# Antibody Fv variants against the bacterial chaperone protein DnaJ

The target is the bacterial chaperone protein DnaJ, possibly a single domain of it: MFKNGTSKTTQIGYVNRNNQKNHGTRGIVGNDHNQVSYKLECMMADCGEVYGSNGTDVFQRKCPTCQGGKPGIGF

Starting Fv, with the heavy (H:) and light (L:) chains each numbered sequentially: VH: QITLKESGPTLVKPTQTLTLTCTFSGYKSNPRYVRISWIRQPPGKALEWLALIDSRGNKENNPSLKSRLTVTKDTSKNQVVLTMTNMDPVDTATYYCARMMISSPFVYWGQGTLVTVSS VL: DIQMTQSPSSLSTSVGDRVTITCRASQGINNYLAWYQQKPGKAPKLLIYEASKLASGVASRFSGSGSGTDFTFTISSLQPEDVATYFCQQADDPPFTFGQGTKLEIK

Modelled complex:
Amino acid sequence: MFKNGTSKTTQIGYVNRNNQKNHGTRGIVGNDHNQVSYKLECMMADCGEVYGSNGTDVFQRKCPTCQGGKPGIGF
Amino acid sequence: QITLKESGPTLVKPTQTLTLTCTFSGYKSNPRYVRISWIRQPPGKALEWLALIDSRGNKENNPSLKSRLTVTKDTSKNQVVLTMTNMDPVDTATYYCARMMISSPFVYWGQGTLVTVSS
Amino acid sequence: DIQMTQSPSSLSTSVGDRVTITCRASQGINNYLAWYQQKPGKAPKLLIYEASKLASGVASRFSGSGSGTDFTFTISSLQPEDVATYFCQQADDPPFTFGQGTKLEIK
């Protein structure tokens, strides 16, 4: 089950400035200091990529598929 | 507007392997982004999700059928292929492919193809 | 697996009536719940997603509510063209699972 994080950007349902939606975390360790990975969905039309991101990256995260973002991590 | 169409045999004998192809078109972005599930519906019964393949080619099968199912994606042909081994009369159903998204799970469905399994 | 229990299994009511169908998940699924309409010989049509959001092109008489485990689907004023089977689906965790459906008929 996926759960909320503790900040505004890590709440389930948060959509960032690049139209990436946060679906929460299972507590899987991210690839940055003291971070857990969050499940993100690209809300861009006809994309829908699903990928993992460190919590601190969510605010500005770009889709790795349609926006040239860095590769997603495990989630 | 994205469209999906299932193709393959409509009659299969018990123990044979079923191969169905989902062809998609009208997709604005790169076809590799497409996330597709296979779903079946036996006549008069509830829908059953079978498998998915995501934009990265990662797969997940319904555990109740996991050893029987294989899903592959060929983005150069805009196709996703389902293979299901050891067919049995209980597998008679209409088989659908559908595009999935987490927040809008199955918006685009193929028309479905009825597969009958009998001697 | 997350089991979806839908109620009632069938419903017969009159044009203009309010219709309510419920769905319960065996565990919390947040708002990852969809409602579909299916007419004979046709693929399902998505009506509601994320428990309460109306899909594009869907009439406003359809609505949904709930979160967690208990969800409600409503048709505010039944129309003749709404005769169909309706079912819920959880989209939280694979295997994605569907309710058994509610067959809606007009008296």

All structures and binding outcomes described here are computational predictions, and none comes from an assay.

## 1. L:p.Asn31Tyr

The mutation L:p.Asn31Tyr, in CDR-L1, is expected to help. The asparagine has no stable contact with the target, whereas the tyrosine rests against target Ile12. Its larger aromatic side chain probably covers a hydrophobic surface that the short amide cannot. The variant comes out ahead even though H:Tyr27 loses its contacts with target Asp46 and H:Tyr33 leaves target Cys47, and it becomes the running best.

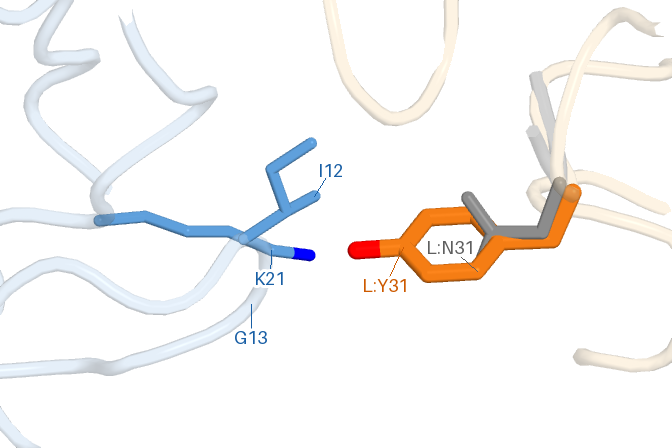
L:p.Asn31Tyr, with the old side chain in gray, the new one in orange, and target Ile12, Gly13 and Lys21 in blue. Dashes in these pictures mark polar contacts in a single prediction; the discussion ignores those that don't recur across predictions.

## 2. H:p.Ser103Asn

With H:p.Ser103Asn, in CDR-H3, the variant scores far below the running best. The serine hydrogen-bonds to target Lys21 and Glu41, also engages Glu41 through its backbone, and lies against target Met43. With asparagine, the Fv cannot be placed reliably on the target, so the new contacts are unknown. Asparagine is polar too, which suggests that the site depends on the size and geometry of serine.

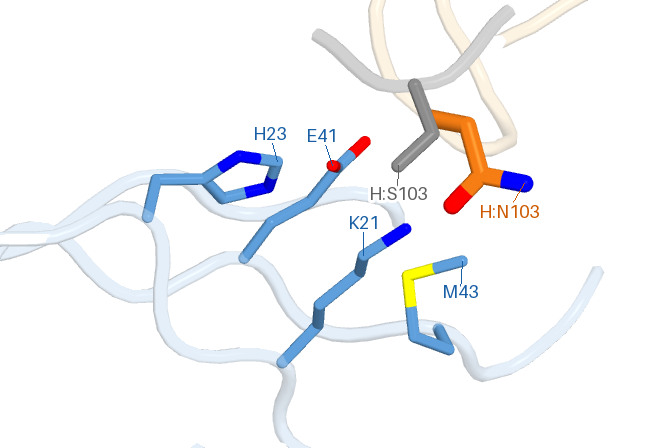
H:p.Ser103Asn with target Lys21, His23, Glu41 and Met43.

## 3. L:p.Tyr32Ser

L:p.Tyr32Ser, in CDR-L1, is predicted to be very harmful. The tyrosine both packs against target His23 and forms a hydrogen bond with it, while the serine variant yields no dependable binding arrangement. Serine keeps a hydroxyl, but presumably holds it too close to the backbone to reach the histidine, and it has no ring for packing. The tyrosine stays.

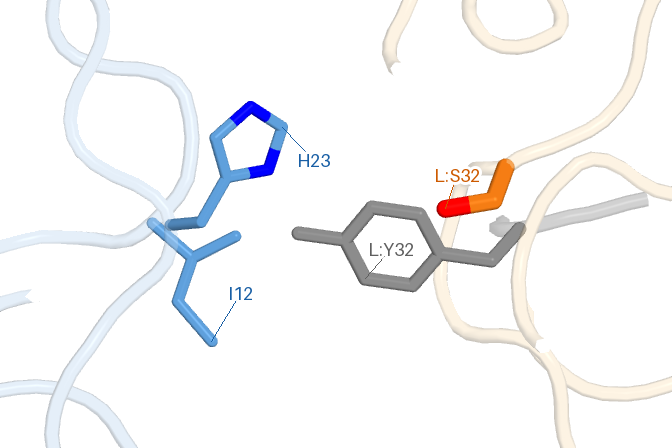
L:p.Tyr32Ser beside target Ile12 and His23.

## 4. H:p.Ser103Gly

The modelled interaction gets much weaker with H:p.Ser103Gly. Glycine removes the hydroxyl that bonds to target Lys21 and Glu41, and the resulting complex is too uncertain to interpret. Since a smaller residue fares badly as well, crowding alone cannot explain the sensitivity of this position. The hydroxyl itself probably matters, and glycine may also loosen the loop.

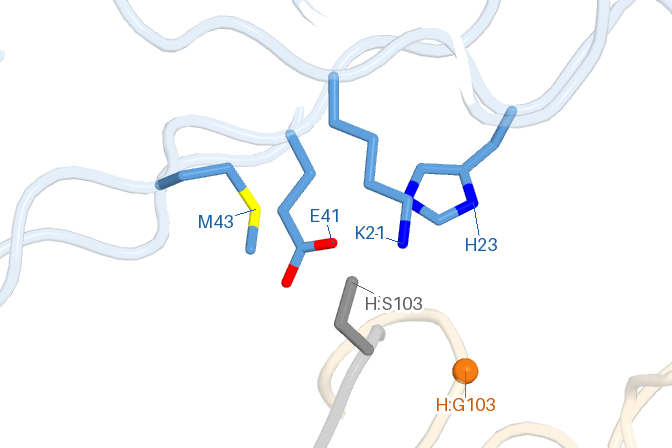
H:p.Ser103Gly with target Lys21, His23, Glu41 and Met43.

## 5. L:p.Tyr31Thr

The L:p.Tyr31Thr variant is a much poorer predicted binder than the running best. Threonine gives up the packing against target Ile12 and finds no lasting contact of its own, probably because it is too short. In the heavy chain, H:Tyr27 and H:Ser29 lose their hydrogen bonds to the backbone of target Cys47 and Asp46, respectively.

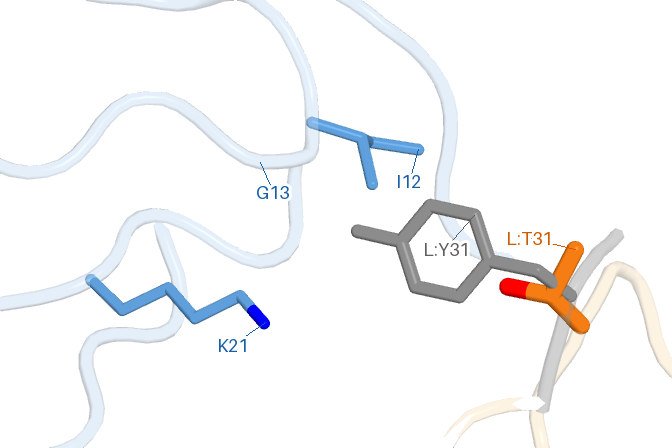
L:p.Tyr31Thr near target Ile12, Gly13 and Lys21.

## 6. L:p.Tyr31Ala

L:p.Tyr31Ala is expected to hurt. Alanine also leaves target Ile12 without the tyrosine's packing, and the same heavy-chain hydrogen bonds disappear. Here, however, H:Tyr27 settles against target Asp46, and the backbones of H:Lys28 and H:Ser29 bond to that aspartate, which may explain why the penalty is smaller than for threonine. Asparagine, threonine and alanine all seem to lack the necessary reach, and L:Tyr31 is retained.

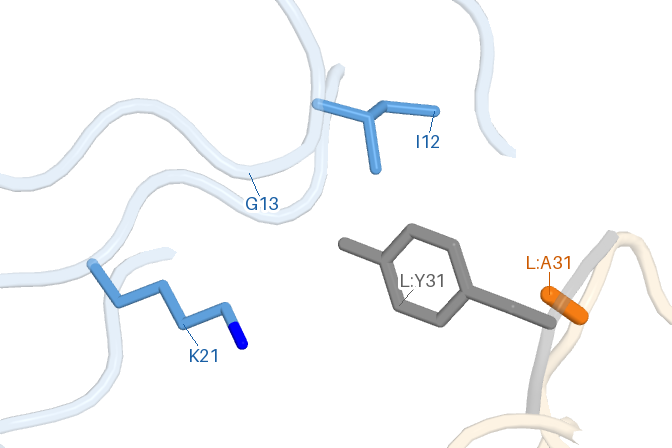
L:p.Tyr31Ala near target Ile12, Gly13 and Lys21.

## 7. H:p.Tyr33Pro

With H:p.Tyr33Pro, in CDR-H1, the modelled interaction gets stronger. In the running best the tyrosine touches only target Thr65, while proline keeps that contact and also meets target Glu49. Its compact ring may fit this surface more closely, and its restricted backbone may steady the loop. The hydrogen bonds from H:Tyr27 and H:Ser29 to the target backbone are lost, so they appear dispensable. The mutation is carried forward alongside L:Tyr31.

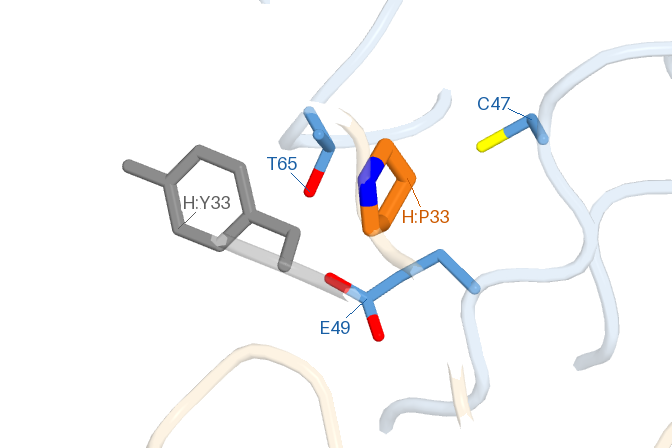
H:p.Tyr33Pro with target Cys47, Glu49 and Thr65.

## 8. H:p.Met101Arg

The CDR-H3 variant H:p.Met101Arg scores above the running best. Methionine lies against target Glu41 and Gly48. Arginine keeps the Gly48 contact and adds hydrogen bonds to the backbone of target Met44, Ala45 and Cys47, while H:Arg99 gives up its own bond to that cysteine. The likely advantage is the guanidinium group, which sits at the end of a long, flexible chain and can donate hydrogen bonds to the carbonyls of a loop. H:Arg101 joins the running best.

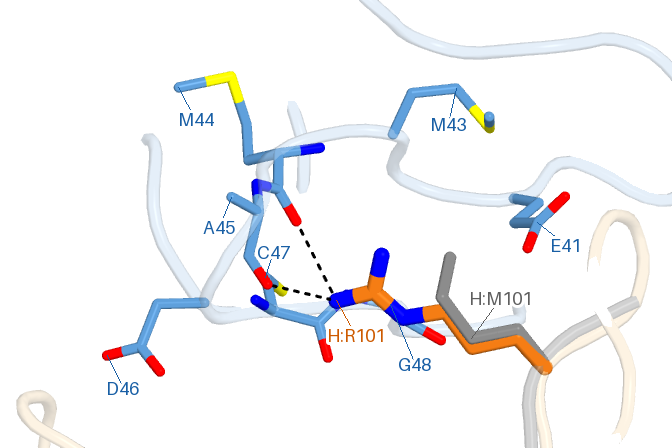
H:p.Met101Arg with target Glu41 and the stretch from Met43 to Gly48.

## 9. H:p.Pro33Asp

H:p.Pro33Asp is predicted to be harmful. In the running best, proline now contacts target Cys47 as well as Glu49 and Thr65, and aspartate retains only Thr65. A carboxylate is plausibly unwelcome near Glu49, and the loop loses the constraint of proline. H:Arg101 also shifts, trading target Cys47 and Gly48 for a salt bridge with Glu41 and a bond to the Cys42 backbone. Proline is kept.

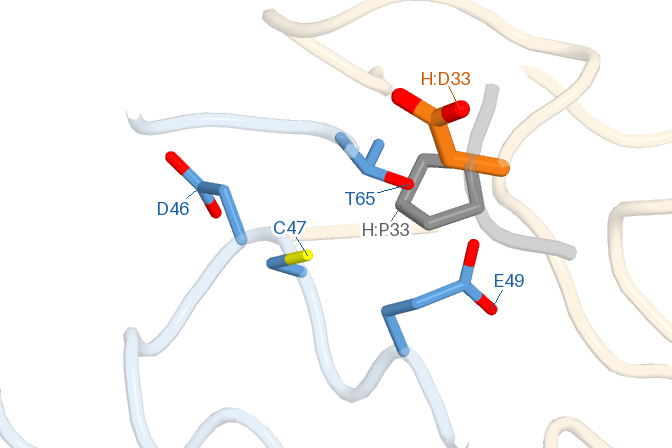
H:p.Pro33Asp with target Asp46, Cys47, Glu49 and Thr65.

## 10. H:p.Arg101Gln

H:p.Arg101Gln gives a poorer predicted binder. The arginine's hydrogen bonds to the backbone of target Met44, Ala45 and Cys47 vanish, and glutamine only grazes target Glu41 and Gly48. Although glutamine can donate hydrogen bonds, it is shorter and uncharged, and it apparently cannot engage the loop in the same way. H:Arg99 regains its bond to the target Cys47 backbone without making up the difference.

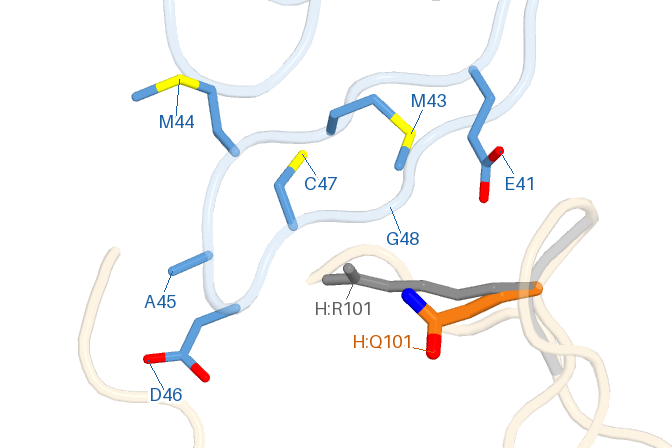
H:p.Arg101Gln beside target Glu41 and Met43 through Gly48.

## 11. H:p.Arg101Trp

The mutation H:p.Arg101Trp is expected to hurt severely. Tryptophan leans on target Cys47 and Gly48 but makes none of the arginine's hydrogen bonds to the loop backbone, and H:Arg99 again picks up Cys47. Contact surface alone thus seems a poor substitute for well-placed donors, and the rigid indole may be awkward to accommodate.

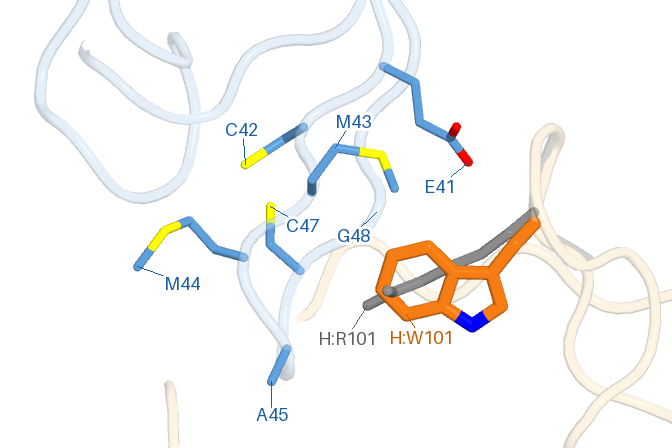
H:p.Arg101Trp with target Glu41 through Ala45, Cys47 and Gly48.

## 12. H:p.Arg35Phe

The CDR-H1 variant H:p.Arg35Phe scores far below the running best. Both side chains pack against target Val50, so the direct contact does not explain the drop. Changes appear in CDR-H3 instead, where H:Ile102 loses its backbone hydrogen bond to target Glu41. H:Arg101 also turns from target Cys47 and Gly48 toward Glu41 and Cys42, leaving Cys47 to H:Arg99. One reading is that H:Arg35 helps hold CDR-H3 in position.

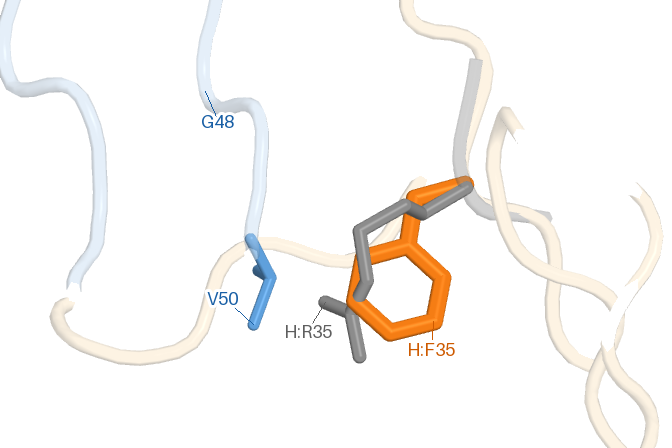
H:p.Arg35Phe next to target Gly48 and Val50.

## 13. H:p.Arg56Asp

The modelled interaction gets weaker with H:p.Arg56Asp, in CDR-H2. Neither residue contacts the target persistently, so any explanation is indirect. Reversing the charge may be unfavorable in the neighborhood of target Glu49. H:Arg101 again exchanges target Cys47 and Gly48 for a salt bridge with Glu41 and a bond to the Cys42 backbone, showing that a new salt bridge need not signal a better design.

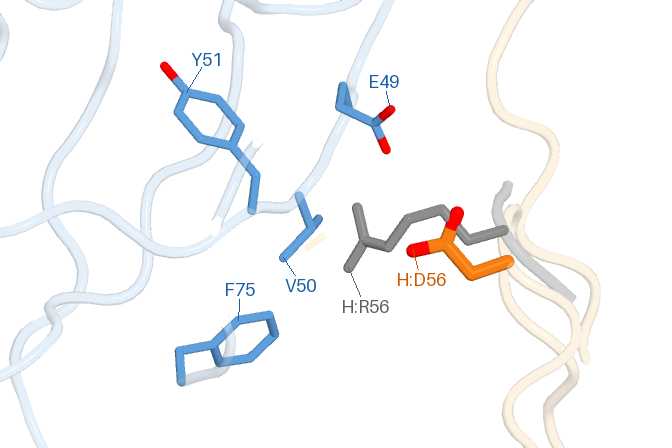
H:p.Arg56Asp with target Glu49, Val50, Tyr51 and Phe75.

## 14. H:p.Arg35His

H:p.Arg35His is predicted to be very harmful. Where arginine rests against target Val50, histidine makes only glancing contact with target Gly48, Glu49 and Val50. As with phenylalanine, H:Arg101 loses its bond to the target Cys47 backbone, and the H:Ile102 backbone loses its bond to target Glu41. The shared pattern supports the inference that these rings cannot support CDR-H3 as the long, charged arginine does.

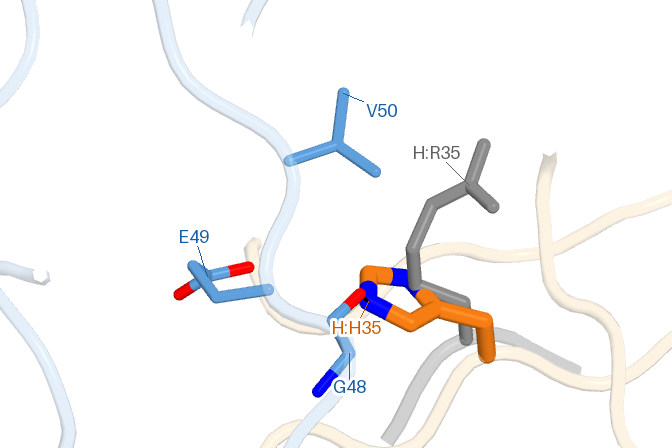
H:p.Arg35His next to target Gly48, Glu49 and Val50.

## 15. H:p.Arg101Ile

The H:p.Arg101Ile variant is a far poorer predicted binder. Isoleucine merely brushes target Glu41, and the arginine's contacts with target Met44, Ala45, Cys47 and Gly48 are gone. The returning bond between H:Arg99 and target Cys47 again fails to compensate. A short, branched hydrocarbon has no donor group and probably too little reach for this loop, and H:Arg101 remains in place.

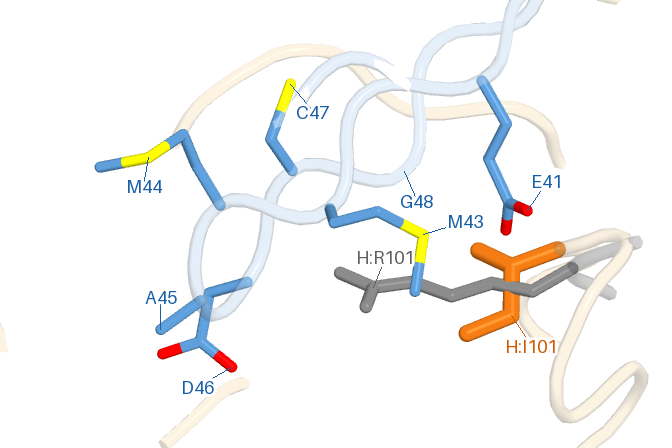
H:p.Arg101Ile beside target Glu41 and Met43 through Gly48.

## 16. H:p.Ser103Lys

With H:p.Ser103Lys, the modelled interaction becomes much weaker. The serine bonds to target Lys21 and Glu41, whereas the lysine variant has no trustworthy placement on the target. Lysine could in principle pair with the glutamate, but it is far longer than serine and would bring a positive charge close to target Lys21. Together with asparagine and glycine, it points to a site suited to a small hydroxyl side chain.

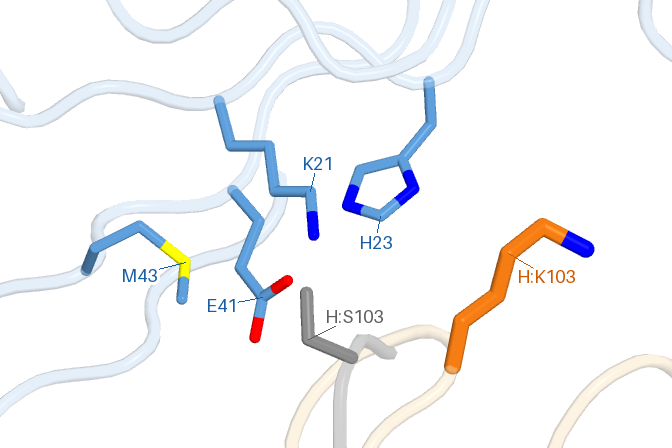
H:p.Ser103Lys with target Lys21, His23, Glu41 and Met43.

## 17. L:p.Asn30Met

L:p.Asn30Met, in CDR-L1, is predicted to be harmless, scoring about level with the running best. Methionine turns the asparagine's faint contact with target Ile12 into fuller packing. Elsewhere, H:Pro31 meets target Cys66 and H:Val34 meets target Glu49, but H:Pro33 leaves target Cys47 and Thr65, and H:Arg101 loses its bond to Cys47. The gains and losses may cancel, or the neighboring light-chain tyrosines may already cover Ile12 adequately. The mutation is not carried forward.

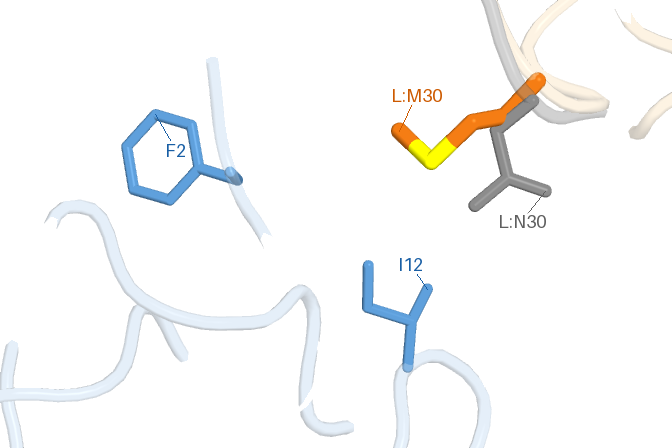
L:p.Asn30Met with target Phe2 and Ile12.

## The final design and what the predictions favor

The best design overall combines H:p.Tyr33Pro/p.Met101Arg with L:p.Asn31Tyr. It is a far better predicted binder than the starting Fv, and its interface is modelled with confidence.

Final sequence: VH: QITLKESGPTLVKPTQTLTLTCTFSGYKSNPRPVRISWIRQPPGKALEWLALIDSRGNKENNPSLKSRLTVTKDTSKNQVVLTMTNMDPVDTATYYCARMRISSPFVYWGQGTLVTVSS VL: DIQMTQSPSSLSTSVGDRVTITCRASQGINYYLAWYQQKPGKAPKLLIYEASKLASGVASRFSGSGSGTDFTFTISSLQPEDVATYFCQQADDPPFTFGQGTKLEIK

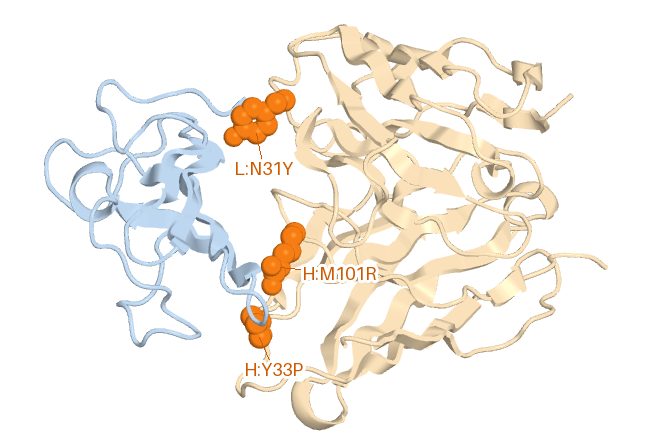
The whole final complex, with the target in pale blue, the binder in pale orange, and the side chains that differ from the start as orange spheres.

The predictions favor an interface centered on CDR-H3. At H:101 they prefer arginine, a long donor that reaches the backbone of target Met44, Ala45 and Cys47. Methionine and glutamine do less well, and tryptophan and isoleucine much less well. At H:103 they call for serine, whose hydroxyl links target Lys21 and Glu41. Between these positions, H:Ile102 lies against target His23, Lys39, Glu41 and Val50, although no variant tests its contribution.

In CDR-H1, the favored residues are a compact proline at H:33, against target Cys47, Glu49 and Thr65, and an arginine at H:35, which touches target Val50 and may brace CDR-H3. In CDR-L1, tyrosines are preferred at both L:31 and L:32, where their rings cover target Ile12 and L:Tyr32 also packs against and bonds to target His23. H:Ser55 adds a hydrogen bond to target Glu49, and L:Glu50 forms a salt bridge with target Lys21, which also has the like-charged L:Lys53 nearby. These last three binder positions are untested.

The predictions argue against aspartate at H:33 or H:56, phenylalanine or histidine at H:35, short side chains in place of the CDR-L1 tyrosines, and either enlarging or removing the side chain of H:Ser103. Extra hydrophobic contact at L:30 brings no expected gain. Overall, they favor aromatic cover over target Ile12 and His23, combined with hydrogen-bonding groups of suitable length for target Glu41 and the loop backbone that follows it.